# Pairing a minibinder with an exposed strand of SecB

An exposed β-strand offers backbone hydrogen bonds to any partner that lines up with it, but the side chains on either side must also be accommodated. At this site on the preprotein translocase subunit SecB from Roseburia intestinalis, a binder meets both a nonpolar surface and a run of acidic residues. The problem is to satisfy these two chemistries with a minibinder of 63 residues.

Target sequence: MNVTCADMAVVEVKFSRNIEFNSDQETEVSVKVEPVYGINENPEAENSRLMLSFTAGEEENKNNPFFCKIVIAGIYEWNGASAEDAEKEIMTTGIKQLMSFVTAYFHDLTLKSGLQPVILPPMEFDDVQ

Starting binder sequence: SLKEKLKEYQEKNGGELKVVVLKKDGKAIRVKILYSKNLEKMLKRVERYRKEGFEVYLDGEEV

The predicted pose of the binder on its target:
């Protein structure tokens, strides 16, 4: 399957450091990733858009060292595949591709804000039956 | 051992422990970033997450 990311755009970045955070406490920062697939209304089209919303932490949670939101959009093109097969690949491999950029952004934001930088691992999506 | 790796990390990082746990859950990826200065508490939390099927990472390296 020949699905490629033809373009990428960062739609939103928000980062807020909690300067009152005390690392002596046990805490955890939850990460949420929400993909939204944009179906092309033209059935003959061989392109689509994937929007990925990434959040880390809760905006007013004093027990989190930061809050981060990153929204990124990817434009995908394919060749010699059905739109259905392309969507399946985009919703697994495409999400992985967008996450690699989000991971780099997130790492950089934590580093530049003066926190111990956070390195998220590569993430793999499979369609699980 | 996981305890030895966490202790080594803690010593290199000024007594702080930062662990990422990750599990695929259908379309979603469940990720948590765990913070502690207490080795035994962190070890207990990490072992619980691992038992629940989470992968465990120290600065991007799976442990």
């Amino acid at each position: 399957m020949n699905v490629t990311c033809a373009d990428m755009a960062v739609v939103e970045v928000k980062f807020s450091r909690n300067i009152e955070f005390n690392s002596d406490q046990e805490t955890e920062v939850s990460v949420k990733v929400e993909p939204v697939y944009g179906i092309n209304e033209n059935p003959e089209a061989e392109n689509s858009r994937l929007m990925l919303s990434f959040t880390a932490g809760e905006e007013e949670n004093k027990n989190n060292p930061f809050f981060c939101k990153i929204v990124i959009a990817g434009i995908y093109e394919w060749n010699g595949a059905s739109a259905e097969d392309a969507e399946k690949e985009i919703m697994t491999t495409g999400i992985k591709q967008l996450m690699s950029f989000v991971t780099a952004y997130f790492h950089d934001l934590t580093l530049k804000s003066g926190l111990q930088p956070v390195i998220l691992p590569p993430m793999e999506f499979d369609d699980v039956q | 051992s996981l305890k030895e790796k966490l202790k080594e990390y803690q010593e290199k990082n000024g007594g702080e422990l930062k662990v990422v746990v990750l599990k695929k859950d259908g379309k979603a990826i469940r990720v948590k970033i765990l913070y502690s200065k207490n080795l035994e508490k962190m070890l207990k939390r990490v072992e619980r997450y691992r038992k629940e099927g989470f992968e465990v990472y120290l600065d991007g390296e799976e442990v």

All complexes described here are computer models, and the binding outcomes are predicted from them rather than measured.

In the starting design, the binder's second strand pairs with the target's backbone at Thr27, Val29 and Val31. Each round mutates the best design so far and is compared with it. Mutations always refer to the binder.

## The central strand and its flanks

Round 1 combines p.Lys24Ile and p.Lys37Arg. Binder Lys24 forms a salt bridge with target Asp126, while Lys37 lies against target Ser23 and pairs with Asp24. Computed binding goes up, and both mutations are kept. Ile24 now rests on target Met123 and Phe125, and Arg37 retains the Ser23 contact. Covering nonpolar surface plausibly outweighs the lost salt bridges, although neither mutation is tested alone.

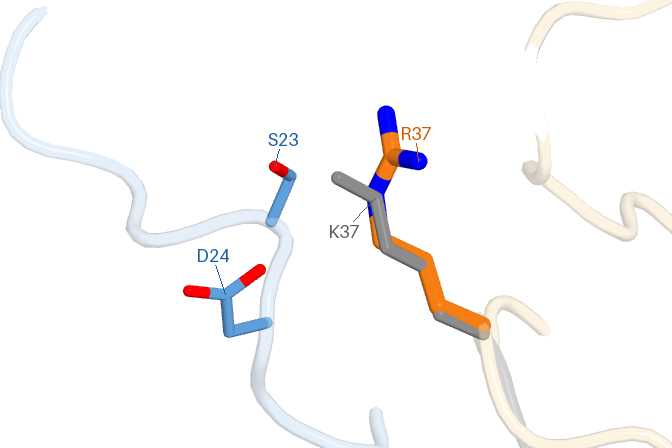
The site of p.Lys37Arg beside target Ser23 and Asp24, with the old side chain gray, the new one orange and target residues blue. Here and below, any dashes link polar atoms that lie close in one sampled model; the discussion ignores those that don't recur across predictions.

Round 2 introduces p.Leu22Arg and p.Ile33Gln. Binder Leu22 covers target Pro121 and Met123. Ile33 pairs its backbone with target Val29 and sets its side chain among that residue, Val31, Phe106 and Val118. Computed binding goes down sharply, and the pair is rejected. The model gives no reliable placement for the binder, probably because polar groups are costly to bury in these greasy surroundings.

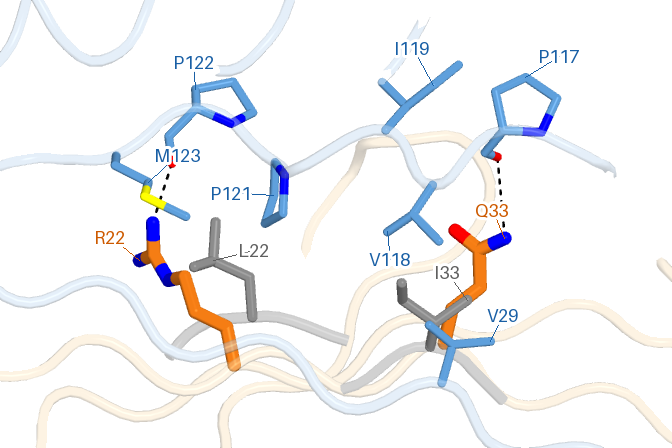
The sites of p.Ile33Gln and p.Leu22Arg, with target Val29, Val118, Pro121 and Met123.

## Around target Gln116 and Met123

In round 3, p.Lys18Phe replaces a lysine that touches target Gln116 and hydrogen-bonds to the backbone of Pro117. Computed binding holds about level, so the lysine stays. The ring contacts target Gln116 and Val118, and its added packing may simply offset the lost hydrogen bond.

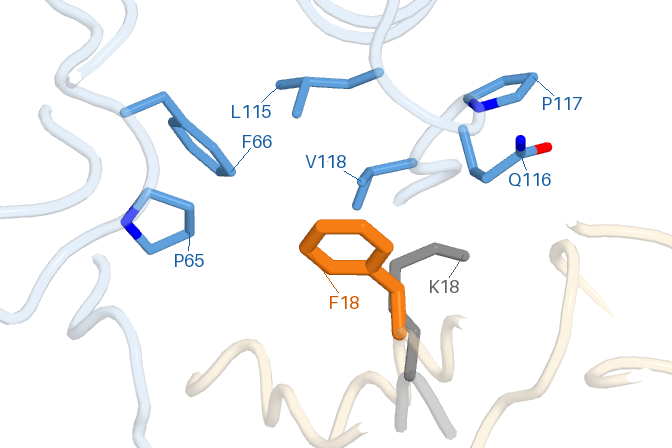
The site of p.Lys18Phe, with target Gln116, Pro117 and Val118.

Round 4 tries p.Asn13Glu with p.Ile29Leu. Binder Asn13 contacts target Gln116 with a backbone hydrogen bond, and Ile29 meets target Val33, Met123 and Phe125. There is little change in computed binding, and neither mutation is adopted. Glu13 also hydrogen-bonds to Gln116 and Leu29 reaches the same nonpolar partners, so both appear to be near-equivalent exchanges.

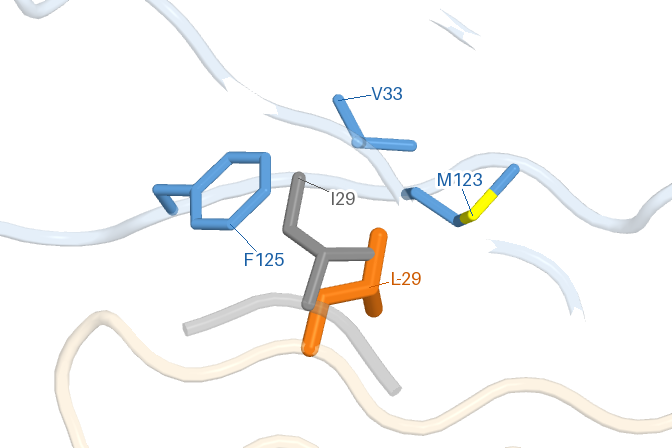
The site of p.Ile29Leu, with target Val33, Met123 and Phe125.

Round 5 makes p.Lys18Gln, again replacing the lysine beside target Gln116 and Pro117. Computed binding goes up, and the mutation joins the best design so far. Gln18 hydrogen-bonds to the backbone of target Gln116 and leans on Val118. Unlike lysine it brings no charge to this partly nonpolar spot, and unlike phenylalanine it can bond to the backbone, a combination that may explain the gain.

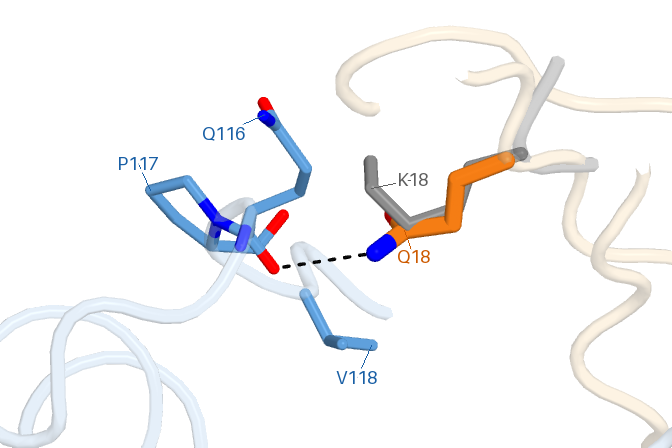
The site of p.Lys18Gln, with target Gln116, Pro117 and Val118.

## The nonpolar face

Round 6 pairs p.Lys27Glu with p.Ile33Lys. Binder Lys27 has no stable partner on the target, whereas Ile33 occupies the pocket lined by target Val29, Val31, Phe106 and Val118. Computed binding goes down steeply, and both are discarded. No dependable complex emerges, and the likelier cause is a lysine charge placed in a pocket with nothing to neutralize it.

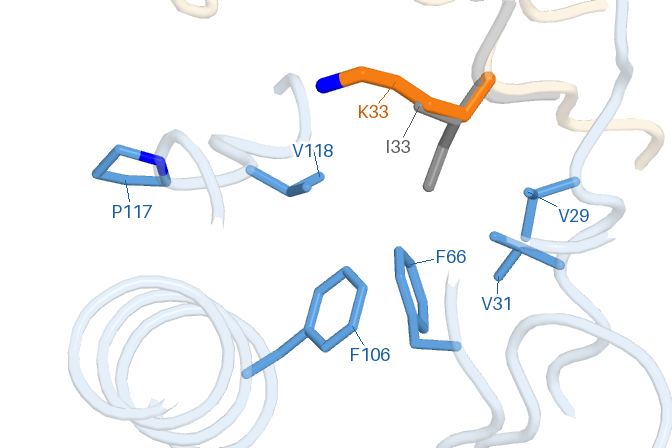
The site of p.Ile33Lys, with target Val29, Val31, Phe106 and Val118.

The mutations of round 7 are p.Ile29Leu and p.Ile33Ala. Binder Ile29 lies on target Met123 and Phe125, and Ile33 fills the pocket by target Phe106. This time computed binding goes down, and the design is set aside. Leu29 keeps those partners and adds target Val33, while Ala33 preserves the backbone pairing but loses the side-chain packing. Since Leu29 is tolerated in round 4, the emptied pocket is the probable cause.

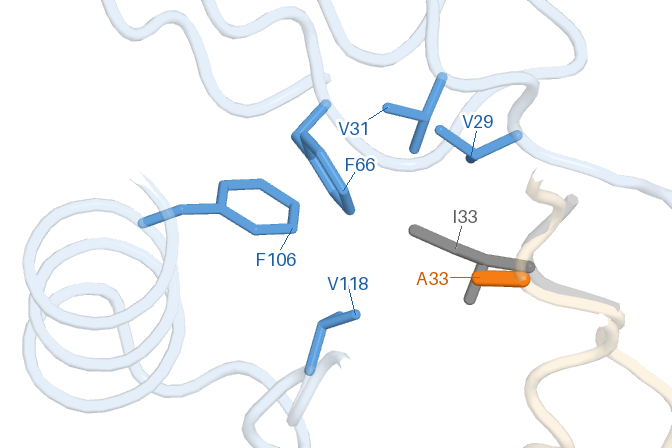
The site of p.Ile33Ala, with target Val29, Val31, Phe66, Phe106 and Val118.

Round 8 brings p.Val20Gln and p.Gly60Tyr. Binder Val20 sits against target Leu120, and Gly60 only grazes target Ile119. Computed binding goes down, so neither is retained. Gln20 still meets Leu120, and Tyr60 gains contact with Ile119. An amide may suit a leucine neighbor poorly, or the binder's loop may need glycine's flexibility, but the round cannot separate these possibilities.

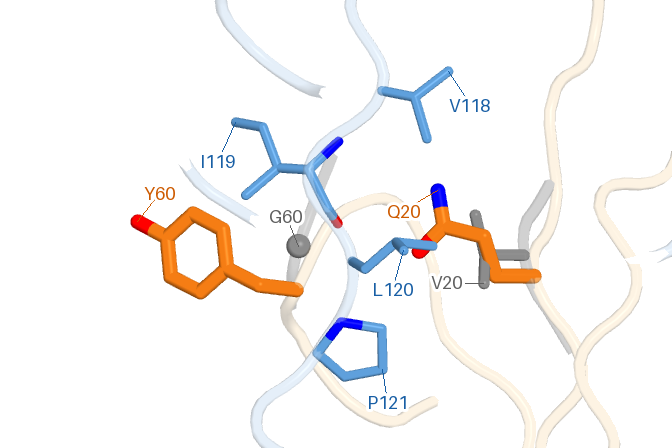
The sites of p.Val20Gln and p.Gly60Tyr, with target Ile119 and Leu120.

## The acidic edge and the outer strand

Round 9 tests p.Lys27Met and p.Lys41Arg. Binder Lys27 lacks a steady contact, and Lys41 rests against target Glu26. Computed binding is essentially unchanged, and the pair is left behind. Met27 merely brushes target Phe125 and Asp126. Arg41 adds a salt bridge to target Glu26, which may be worth little if water competes for the charges.

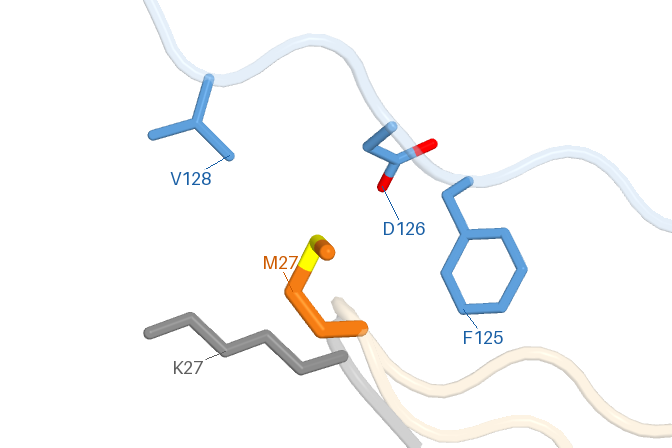
The site of p.Lys27Met, with target Phe125, Asp126 and Val128.

In round 10, p.Lys32His accompanies p.Lys41Arg. Binder Lys32 makes a salt bridge with target Glu28 and a hydrogen bond with Ser30, while Lys41 adjoins target Glu26. Computed binding goes up, and both carry forward. His32 hydrogen-bonds to Glu28 and Ser30, and Arg41 again pairs with Glu26. Round 9 hints that histidine matters more, perhaps because its ring holds both partners with less flexibility to lose, though it may rely on the arginine.

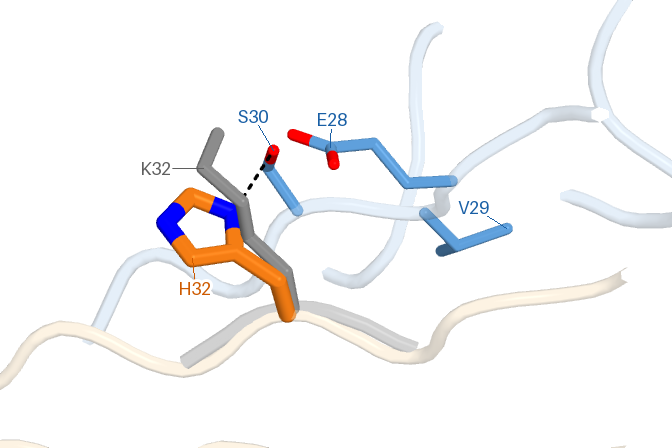
The site of p.Lys32His, with target Glu28, Val29 and Ser30.

Round 11 makes only p.Tyr57Ile, where the binder's third strand touches target Pro121. Computed binding scarcely moves, and tyrosine remains. Ile57 touches the same proline, suggesting that this contact needs no aromatic ring.

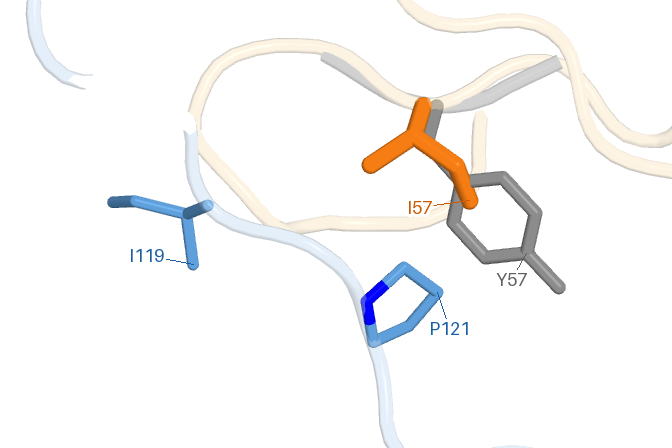
The site of p.Tyr57Ile, with target Ile119 and Pro121.

Round 12 joins p.Ser36Gln to p.Arg37Glu. Binder Ser36 hydrogen-bonds to target Glu26, and Arg37 by now both touches target Ser23 and forms a salt bridge with Asp24. Computed binding goes down, and the mutations are dropped. Gln36 loses the hydrogen bond, and Glu37 puts a negative charge close to Asp24. Both the missing bond and the repulsion are likely to contribute.

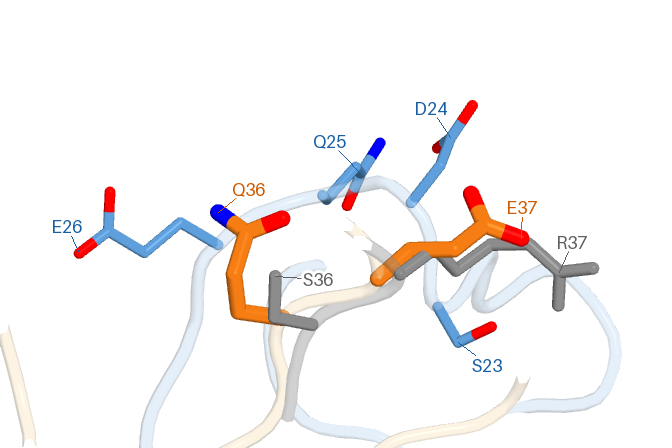
The sites of p.Arg37Glu and p.Ser36Gln, with target Ser23, Asp24 and Glu26.

## The sheet and its adjoining loops

Round 13 applies p.Leu22Ala and p.Val31Thr. Binder Leu22 spans target Pro121 and Met123, and binder Val31 meets the target's own Val31 through both backbone and side chain. Computed binding goes down, leaving the best design so far in place. Ala22 hardly reaches Pro121, while Thr31 keeps the pairing and also touches Met123. Lost nonpolar cover is a reasonable explanation, though the threonine hydroxyl may add a cost.

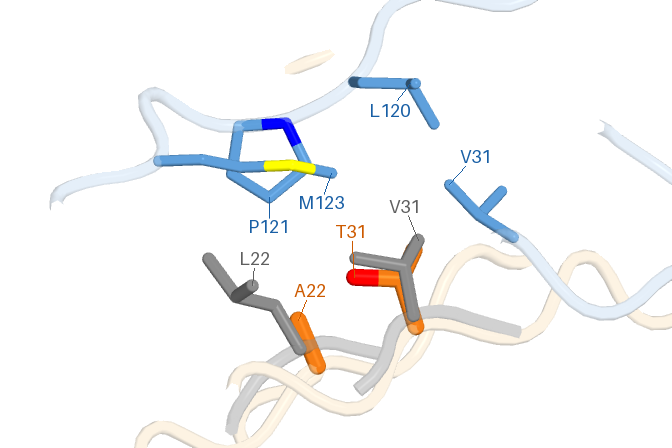
The sites of p.Val31Thr and p.Leu22Ala, with target Val31, Pro121 and Met123.

Round 14 combines p.Ala28Thr with p.Tyr57Ile. Binder Ala28 makes no lasting target contact, and Tyr57 lies against target Pro121. Computed binding stays much the same, and neither is taken up. Thr28 finds no partner and Ile57 maintains the proline contact, consistent with round 11.

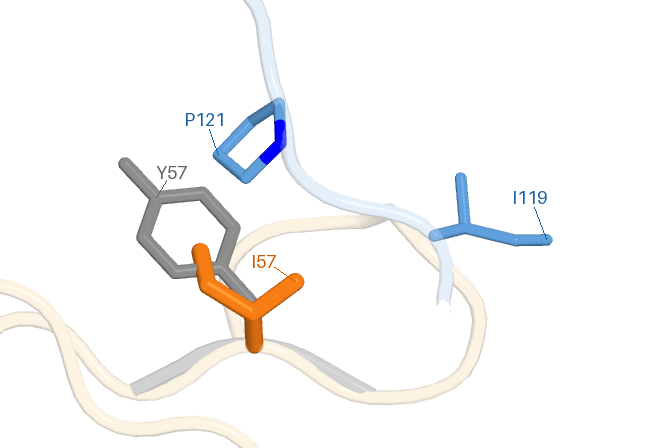
The site of p.Tyr57Ile in round 14, with target Ile119 and Pro121.

Round 15 alters two binder loops through p.Glu16Lys and p.Lys27Leu. Glu16 skims target Ser23 and Gln116, and Lys27 lightly touches target Met91, Thr92 and Val128. Computed binding goes up, and both mutations are kept. Lys16 remains at the fringe of the same residues, and Leu27 only brushes Met91 and Thr92. These faint contacts do not explain the gain.

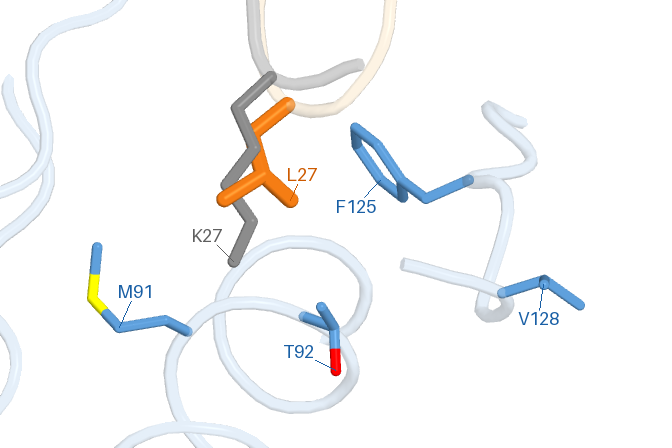
The site of p.Lys27Leu, with target Met91, Thr92, Phe125 and Val128.

Round 16 introduces p.Ile24Ala and p.Ile33Leu. Binder Ile24 covers target Met123 and Phe125, and Ile33 contacts target Val29, Phe106 and Val118. Computed binding goes down by a large margin, and both isoleucines stay. Ala24 leaves its patch uncovered, just grazing target Glu124 and Asp126. Leu33 keeps its partners and also reaches target Val31 and Phe66. The bare patch is the more visible loss, but leucine's different shape and weaker preference for strands could also count.

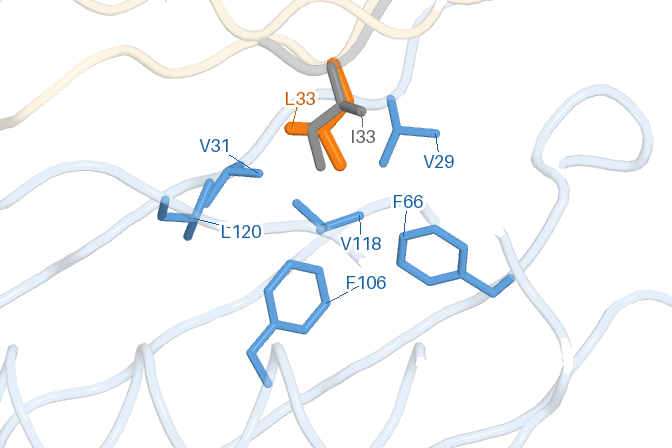
The site of p.Ile33Leu, with target Val29, Val31, Phe66, Phe106 and Val118.

In round 17, p.Leu27Ile replaces the leucine at the margin of target Met91 and Thr92. No clear shift in computed binding follows, so leucine is retained. Ile27 settles more firmly against Met91, but this peripheral site seems indifferent to the choice of isomer.

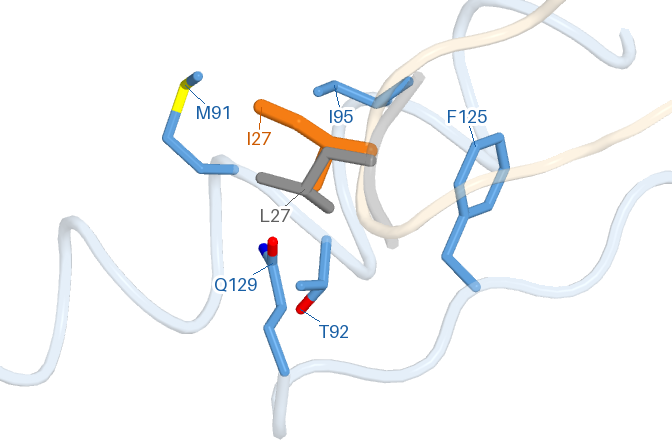
The site of p.Leu27Ile, with target Met91, Thr92 and Ile95.

Round 18 tries p.Leu22Phe with p.Ile33Gln. Binder Leu22 rests on target Pro121 and Met123, and Ile33 sits among target Val29, Phe106 and Val118. Computed binding goes down drastically, and the pair is rejected. As in round 2, the binder cannot be placed with confidence. The shared Gln33 is the natural suspect, although crowding by Phe22 cannot be excluded.

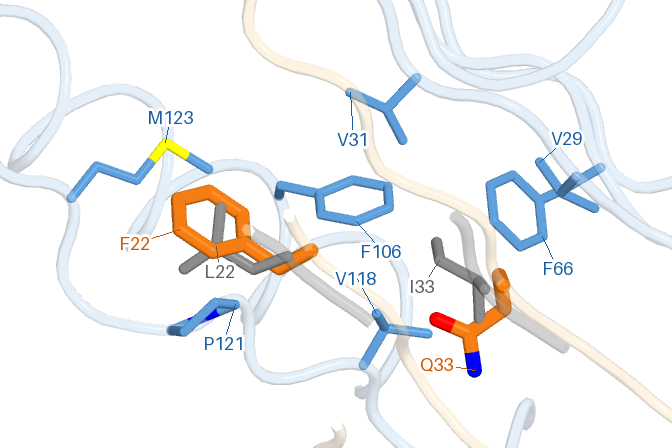
The sites of p.Ile33Gln and p.Leu22Phe, with target Val29, Phe106, Val118, Pro121 and Met123.

## The whole interface

The best design overall comes from round 15 and carries p.Glu16Lys, p.Lys18Gln, p.Lys24Ile, p.Lys27Leu, p.Lys32His, p.Lys37Arg and p.Lys41Arg. Its computed binding is far above that of the starting design, and its interface is modeled with confidence.

Final binder sequence: SLKEKLKEYQEKNGGKLQVVVLKIDGLAIRVHILYSRNLERMLKRVERYRKEGFEVYLDGEEV

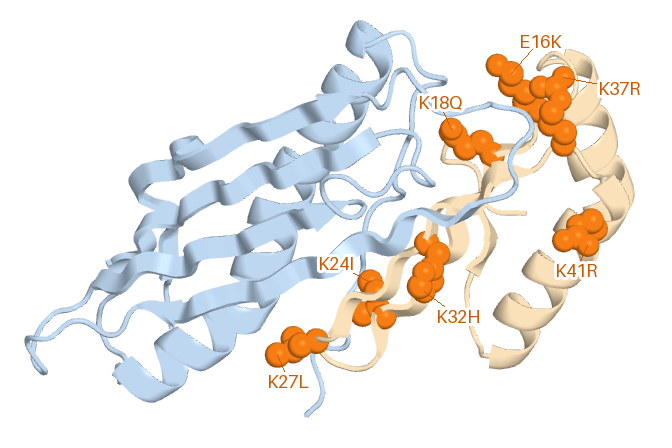
The final complex, with the target pale blue, the binder pale orange and side chains that differ from the start shown as orange spheres.

The predictions favor a binder that pairs residues 31, 33 and 35 with the target's strand and covers the neighboring nonpolar surface. Binder Ile33 appears central, fitting among target Val29, Phe106 and Val118. Every design that replaces it fares worse, though each also carries a second mutation. Binder Val20, Leu22, Ile24 and Ile29 extend the cover over target Leu120, Pro121, Met123 and Phe125, and binder position 57 accepts either tyrosine or isoleucine.

At the polar margins, the models favor binder Gln18 against the backbone of target Gln116 or Pro117, His32 between target Glu28 and Ser30, and Ser36 beside target Glu26. Binder Arg37, Arg41 and Arg45 complement target Asp24, Glu26 and Glu28, respectively. The predictions argue against polar or charged side chains on the nonpolar face, against trimming binder positions 22, 24 or 33 to alanine, and against placing a negative charge next to target Asp24.